Client: The site I'm looking at includes a tryptophan on a loop, alongside a stretch of strand and a helix. The target is a radical SAM protein from a Thermoprotei archaeon, possibly just one domain of it.

Target: MKGVVGVSHVSLSSIVEMPALVEEISQIQELDEKRWMGYQTGIETGSPRFIRKLMPFKPYPFKPEEWPEVVEEAFSISTENNWIPVAMLIVNLLGENEDDVVRTTKLVERLKDYKSLVIPFLYGP

Starting minibinder, 64 residues: MKRIKMSQDEFIELLLEVLLQARKEGKPTKEGDLLPVFVNDGTGVEYVLATMEQVDQILRETFS

Predicted structure:
Amino acid sequence: MKGVVGVSHVSLSSIVEMPALVEEISQIQELDEKRWMGYQTGIETGSPRFIRKLMPFKPYPFKPEEWPEVVEEAFSISTENNWIPVAMLIVNLLGENEDDVVRTTKLVERLKDYKSLVIPFLYGP
Amino acid sequence: MKRIKMSQDEFIELLLEVLLQARKEGKPTKEGDLLPVFVNDGTGVEYVLATMEQVDQILRETFS
């Protein structure tokens, strides 16, 4: 029987911090291409400047400067282990400049090679 | 479900527009809004317009 295993929410930095745990869970759950684990997660922005300004702990234990690479690494680890990120750009905050937005679109382009969904969904305050 | 598809270039333009408008206006996404979404099923990338309800359906259809 094919199955889909779902999770509520997982932070991208946790995946990068503990890749062996991701692999172990995948093995215990017997995940493969037809039995995958979907999780909700937030990218929010691809701009280290904006991360540092508004959510400096988002990338913890990694630095804000590392955030785009943390995101891509988490997607890579996920793909390798049949975890599928459903990733949101859910920052509804004024103050992001045009360069920050461009950095977000460039990060999204980098993510196209990984099994995932990416959604620009904006929550209100 | 039927998917409203777009090219990669159309997706990037719309994504940029959505993000710039959100920063300017600060308005949350309304239920039922069509959002530019990409999905990669391991064999390729598809760029679609979808509501959040439709994203859940796309996830189940694509990865089942």

Consultant: Every structure and binding outcome here is a computational estimate, and none has been measured. The binder's first helix lies along the target's helix around V101 and V108, a binder strand pairs with the target's S116 and V118, and the second helix reaches that tryptophan, W36. Each mutant is built on and compared with the template, the best design so far.

Client: Does R23→H/K24→Y hurt binding?

Consultant: Yes, it is predicted to. Both sit in the first helix. R23 rests against the target's E96, whereas H23 hydrogen-bonds to the E96 backbone and touches N97. Y24 adds a hydrogen bond to the target's E98, where K24 has no steady contact. These gains don't explain the decline, and the starting design remains the template.

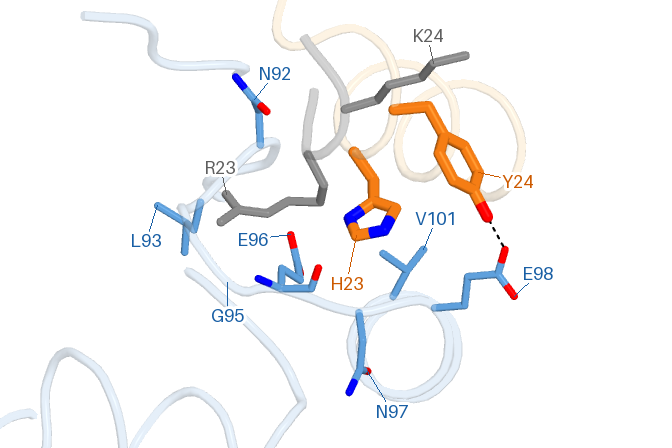
R23→H/K24→Y near the target's E96, N97 and E98, with old side chains gray, new ones orange and target residues blue. Here and below, any dashes link polar atoms that lie close in one sampled model; the description keeps to bonds found in a majority of the models.

Client: With D41→N, is binding tightened or loosened?

Consultant: Greatly tightened, by the look of the prediction, so this becomes the template. Either residue in this binder loop only grazes the target's K115. Elsewhere, the binder's L19 gains the target's P120, A22 gains V91 and L35 gains I119, while other contacts lapse. Removing a charge may let the binder settle differently, but nothing local explains so large an effect.

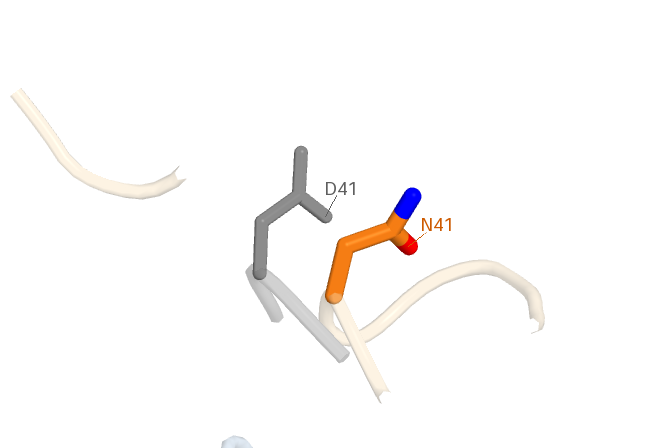
D41→N, with no target residue close enough to be drawn.

Client: Does L14→K/T29→N retain, exceed or fall short of the template's binding?

Consultant: It exceeds it in the model, and both changes carry forward. Position 14, in the first helix, has no steady target contact either way, so lysine may suit an exposed spot. In the loop, N29 keeps threonine's hydrogen bonds to the target's L122 backbone and its contact with F121, and now also leans on L122. The credit can't be divided between them.

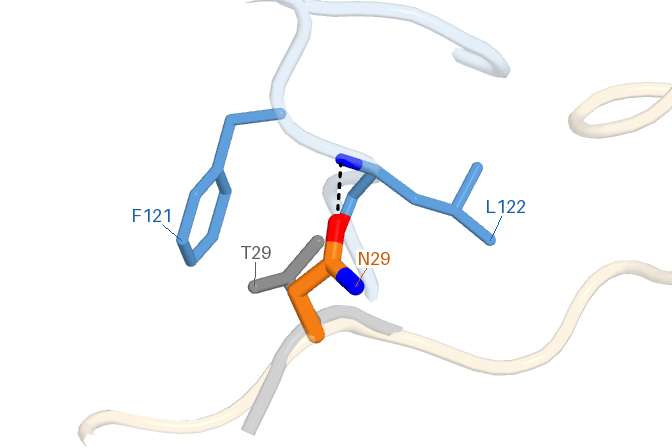
T29→N beside the target's F121 and L122.

Client: Does L19→H improve binding?

Consultant: No, predicted binding is far worse, and the template keeps leucine. From the first helix, L19 nestles against the target's V91, V101 and P120. Histidine loses P120, and neighboring contacts shift. I infer that this greasy patch is a poor home for a polar ring whose nitrogens need hydrogen-bond partners.

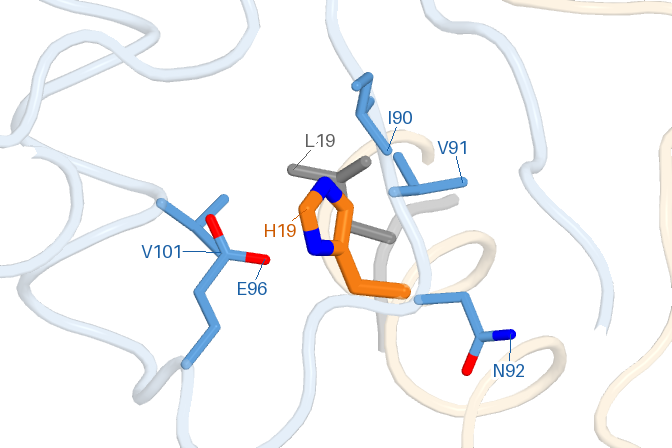
L19→H near the target's V91 and V101, with the old binder overlaid on the new pose.

Client: What happens when the binder carries F11→M/R23→L?

Consultant: Binding probably improves, according to the model, making this the template. M11 touches the target's V108 just as F11 does. At the helix's other end, L23 gives up arginine's hydrogen bond to the target's E96 backbone but lies against E96, N97 and E98, and the binder's L20 regains E98. A snug fit may matter more here than charge, though neither change is tested alone.

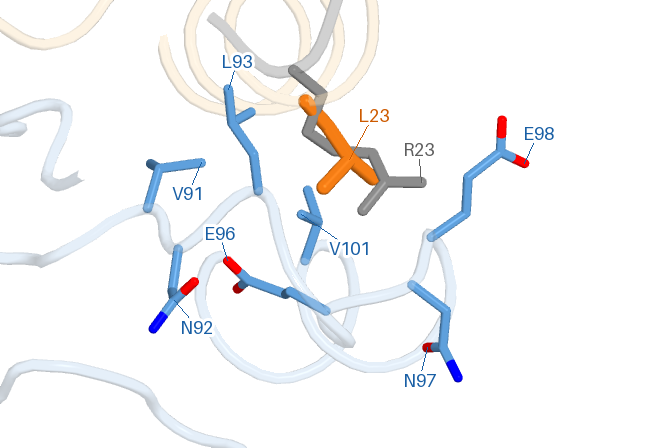
R23→L against the target's E96, N97 and E98.

Client: Frankly, is K24→R bad news?

Consultant: No, the prediction is neutral, and it isn't adopted. K24 only brushes the target's E98, while arginine forms a salt bridge with it. At the interface's edge, competition from water may leave that bridge worth little.

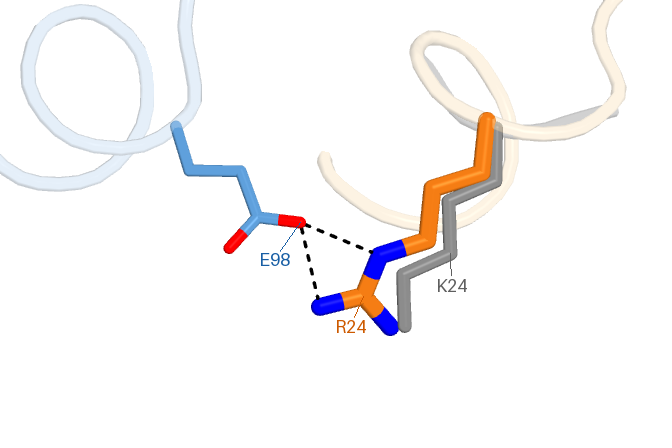
K24→R beside the target's E98.

Client: Does D56→E hurt binding?

Consultant: No, computed binding is essentially unchanged, so D56 stays. Both acids touch the target's V5 from the second helix, and the longer one finds no new partner.

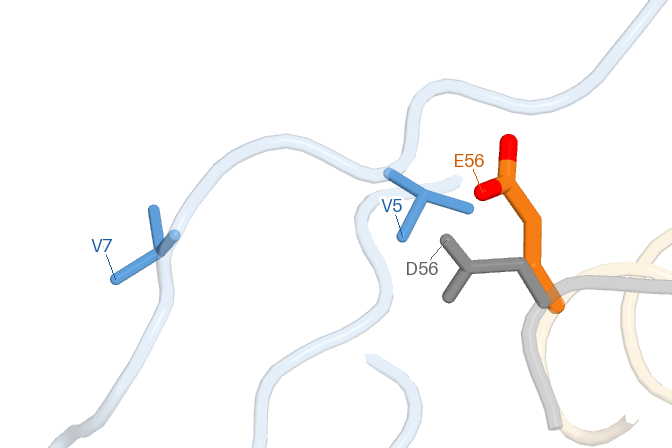
D56→E near the target's V5 and V7.

Client: Does I12→T tighten or loosen things?

Consultant: Seemingly neither, as modelled, and I12 stays. In the first helix, isoleucine sits against the target's V108 and E109, whereas the smaller, more polar threonine only skims T105 and E109. That suggests close packing here is dispensable.

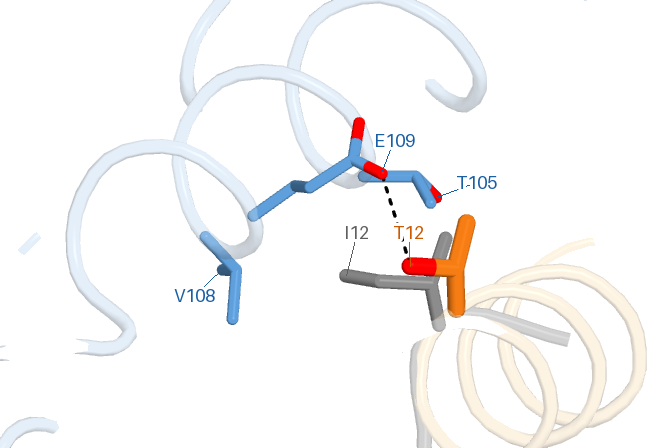
I12→T facing the target's T105, V108 and E109.

Client: Does P36→A match, beat or trail the template?

Consultant: It is predicted to match it, and the template stands. Proline in the binder's strand rests on the target's P120, while alanine makes only glancing contact with V118, I119 and P120. The ring appears unnecessary, perhaps because the strand pairing holds this segment anyway.

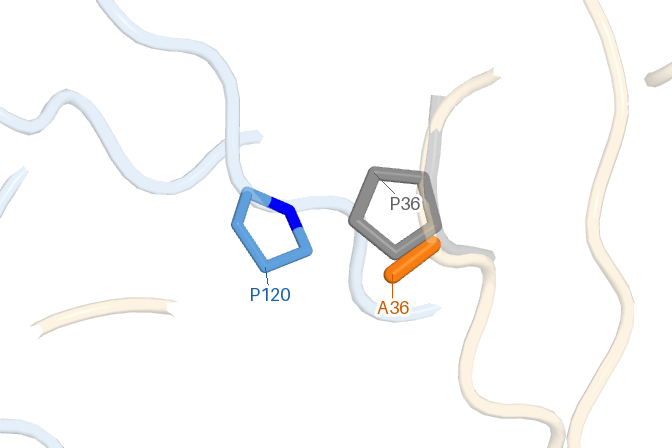
P36→A next to the target's P120.

Client: Does L15→E/P28→Y improve binding?

Consultant: No, it is expected to make binding much worse, so both are dropped. L15, in the first helix, contacts the target's T105 and V108. Glutamate loses T105 and brings a negative charge near the target's E109, while the binder's M11 and I12 lose V108. In the loop, Y28 keeps proline's contact with the target's G124 and adds P125. I suspect the acid on a largely nonpolar surface, but the tyrosine can't be cleared.

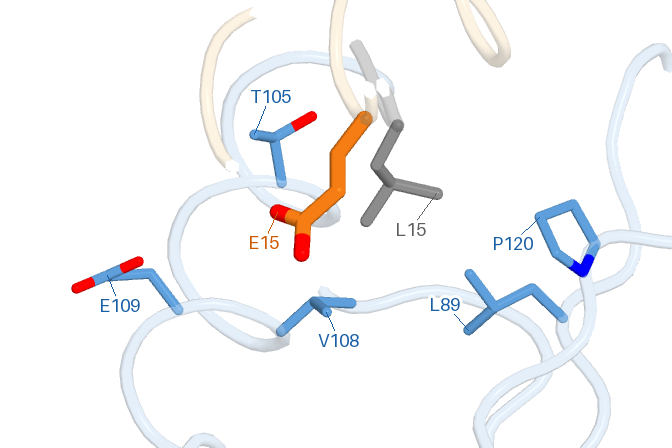
L15→E among the target's L89, T105, V108, E109 and P120.

Client: What happens with Q8→E/L20→K?

Consultant: Predicted binding stays about level, and neither is kept. Both are in the first helix. E8 still touches the target's K112 but sits near the like charge of D113. K20 has only faint contact with the target's E98 and V101, which leucine meets fully. These positions seem to accept charge, at least together.

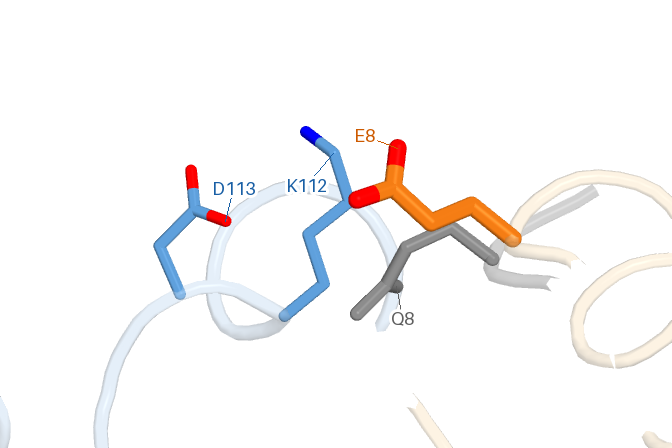
Q8→E beside the target's K112 and D113.

Client: Be straight with me: is N40→E/L59→W bad news?

Consultant: No, it's neutral news from the model, and the template holds. On the strand, E40 loses asparagine's hydrogen bonds to the target's K112 and Y114 backbone but keeps the main-chain pairing with S116. In the second helix, L59 touches the target's V5, W36, V86 and L117; tryptophan trades V86 for M37, G38 and I84. A gain could be masking a loss, or both changes could be harmless.

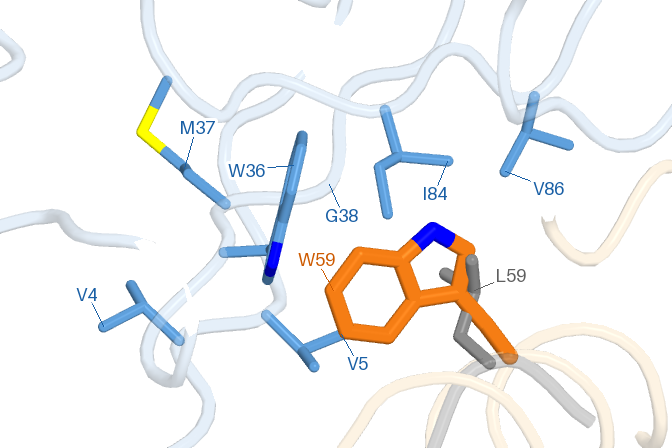
L59→W near the target's V5, W36, M37, G38, I84 and V86.

Client: Does L59→F hurt binding?

Consultant: No, the estimate hardly moves, and leucine stays. Phenylalanine keeps the target's V86 and exchanges V5, W36 and L117 for V4, G38 and I84. This patch seems broad enough to seat a ring in another way.

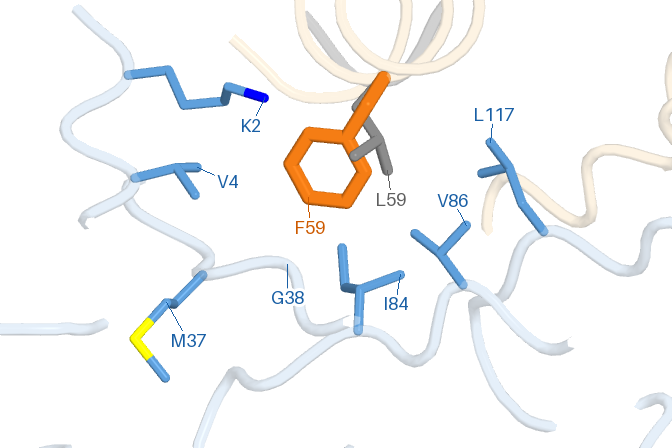
L59→F near the target's V4, G38, I84, V86 and L117.

Client: With N29→T/N41→D, is binding tightened or loosened?

Consultant: Neither, going by the prediction, so both asparagines remain. T29 loses some contact with the target's L122 but preserves the hydrogen bonds to its backbone, and D41 grazes K115 as N41 does. Strikingly, this undoes D41→N, whose large benefit doesn't show up in this background. The contacts don't say why, so I wouldn't call either asparagine essential.

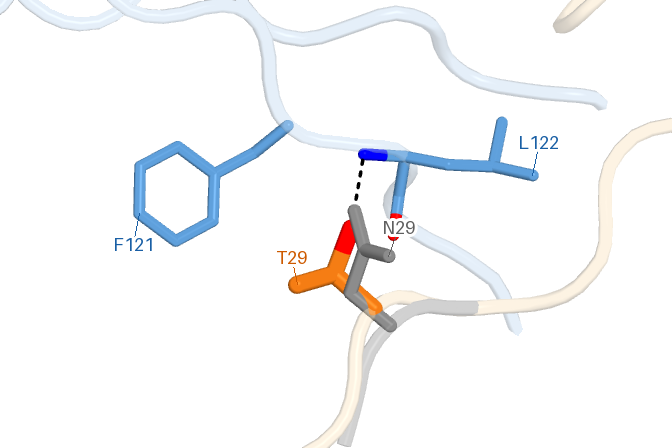
N29→T beside the target's F121 and L122.

Client: Does L59→I retain, exceed or fall short of the template?

Consultant: It retains the computed binding and isn't adopted. Of leucine's partners, isoleucine keeps only the target's L117, and the binder's F63 loses its backbone hydrogen bond to W36. Exact shape seems to matter little among the hydrophobic residues tried here.

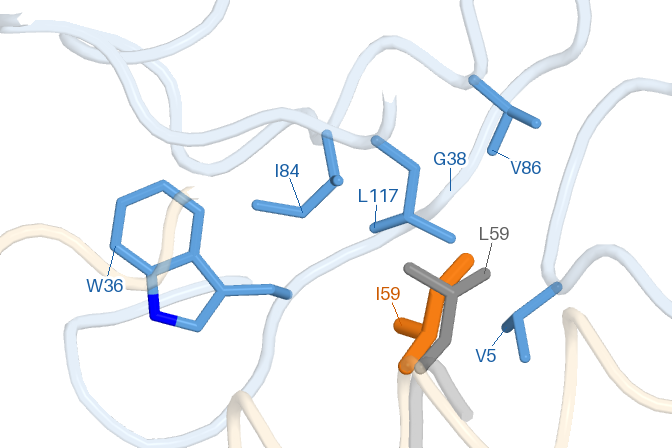
L59→I near the target's V5, W36, V86 and L117.

Client: Does L15→F improve binding?

Consultant: No, it's roughly neutral in the model, so L15 stays. Phenylalanine keeps the target's T105 and V108 and reaches L89, T104 and P120, while the binder's V18 loses P120. There is apparently room for a ring, though it may partly take over a neighbor's job.

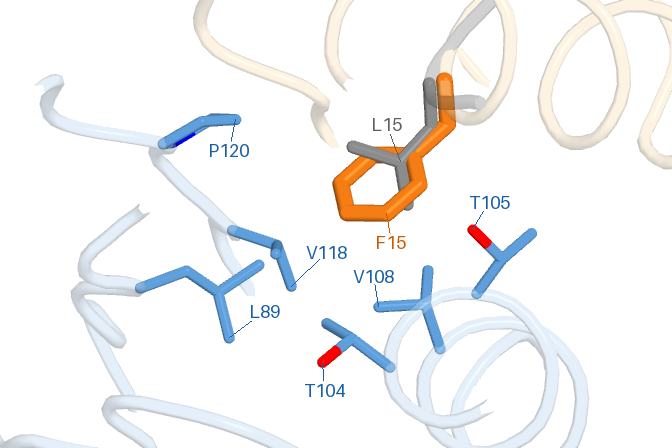
L15→F among the target's L89, T104, T105, V108 and P120.

Client: What happens with L15→F/V55→L?

Consultant: Binding probably stays level, by the same estimate, and neither is kept. F15 again extends leucine's reach to the target's L89, T104 and P120. In the second helix, L55 touches the target's I119 instead of valine's partner, V86, swapping one nonpolar contact for another.

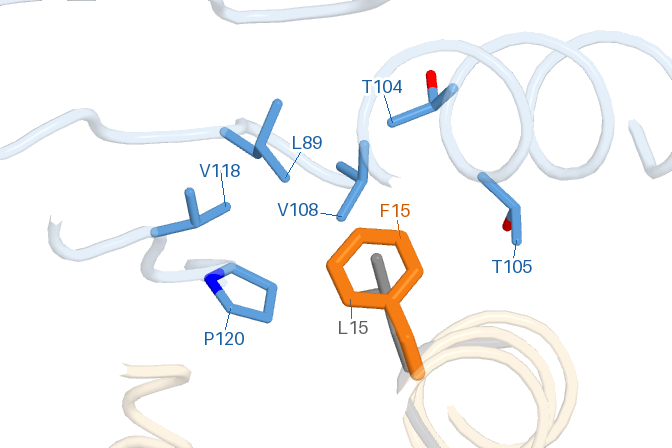
L15→F, from the double mutant, near the target's L89, T104, V108 and P120.

Client: Which design comes out best?

Consultant: The one carrying F11→M/L14→K/R23→L/T29→N/D41→N. Its predicted binding is far better than the starting design's, and its interface is modelled with confidence.

Final sequence: MKRIKMSQDEMIEKLLEVLLQALKEGKPNKEGDLLPVFVNNGTGVEYVLATMEQVDQILRETFS

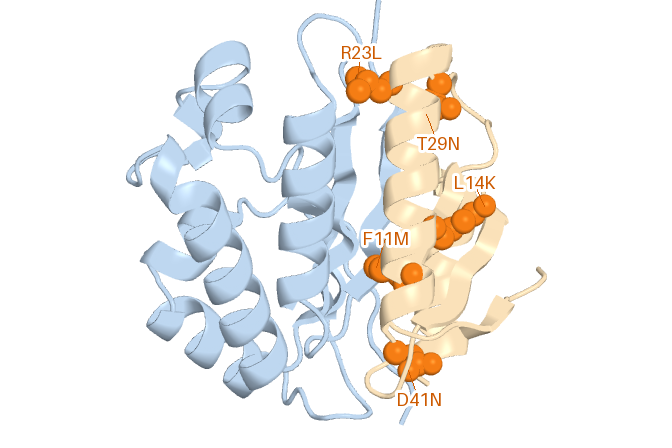
The final complex, with the target pale blue, the binder pale orange and side chains that differ from the start as orange spheres.

Client: So what does this target want from a binder?

Consultant: The predictions favor a nonpolar face on the first helix. Leucine at binder position 19, against the target's V101, T104 and P120, is the clearest preference. Position 15 takes leucine or phenylalanine over T105 and V108, and M11 with L23 is favored as a pair.

The modelled interface also rests on main-chain hydrogen bonds from binder positions 29, 38 and 40 to the target's L122, V118 and S116. In the second helix, position 59 accepts varied hydrophobic residues near the target's L117, while F63, never varied, covers W36. N41 is favored initially, though its advantage seems to depend on context.

The predictions argue against histidine at 19 and against the pairs R23→H/K24→Y and L15→E/P28→Y, with the acid near the target's E109 the likelier culprit in the latter. Extra bulk or a salt bridge at the edge brings no predicted gain by itself.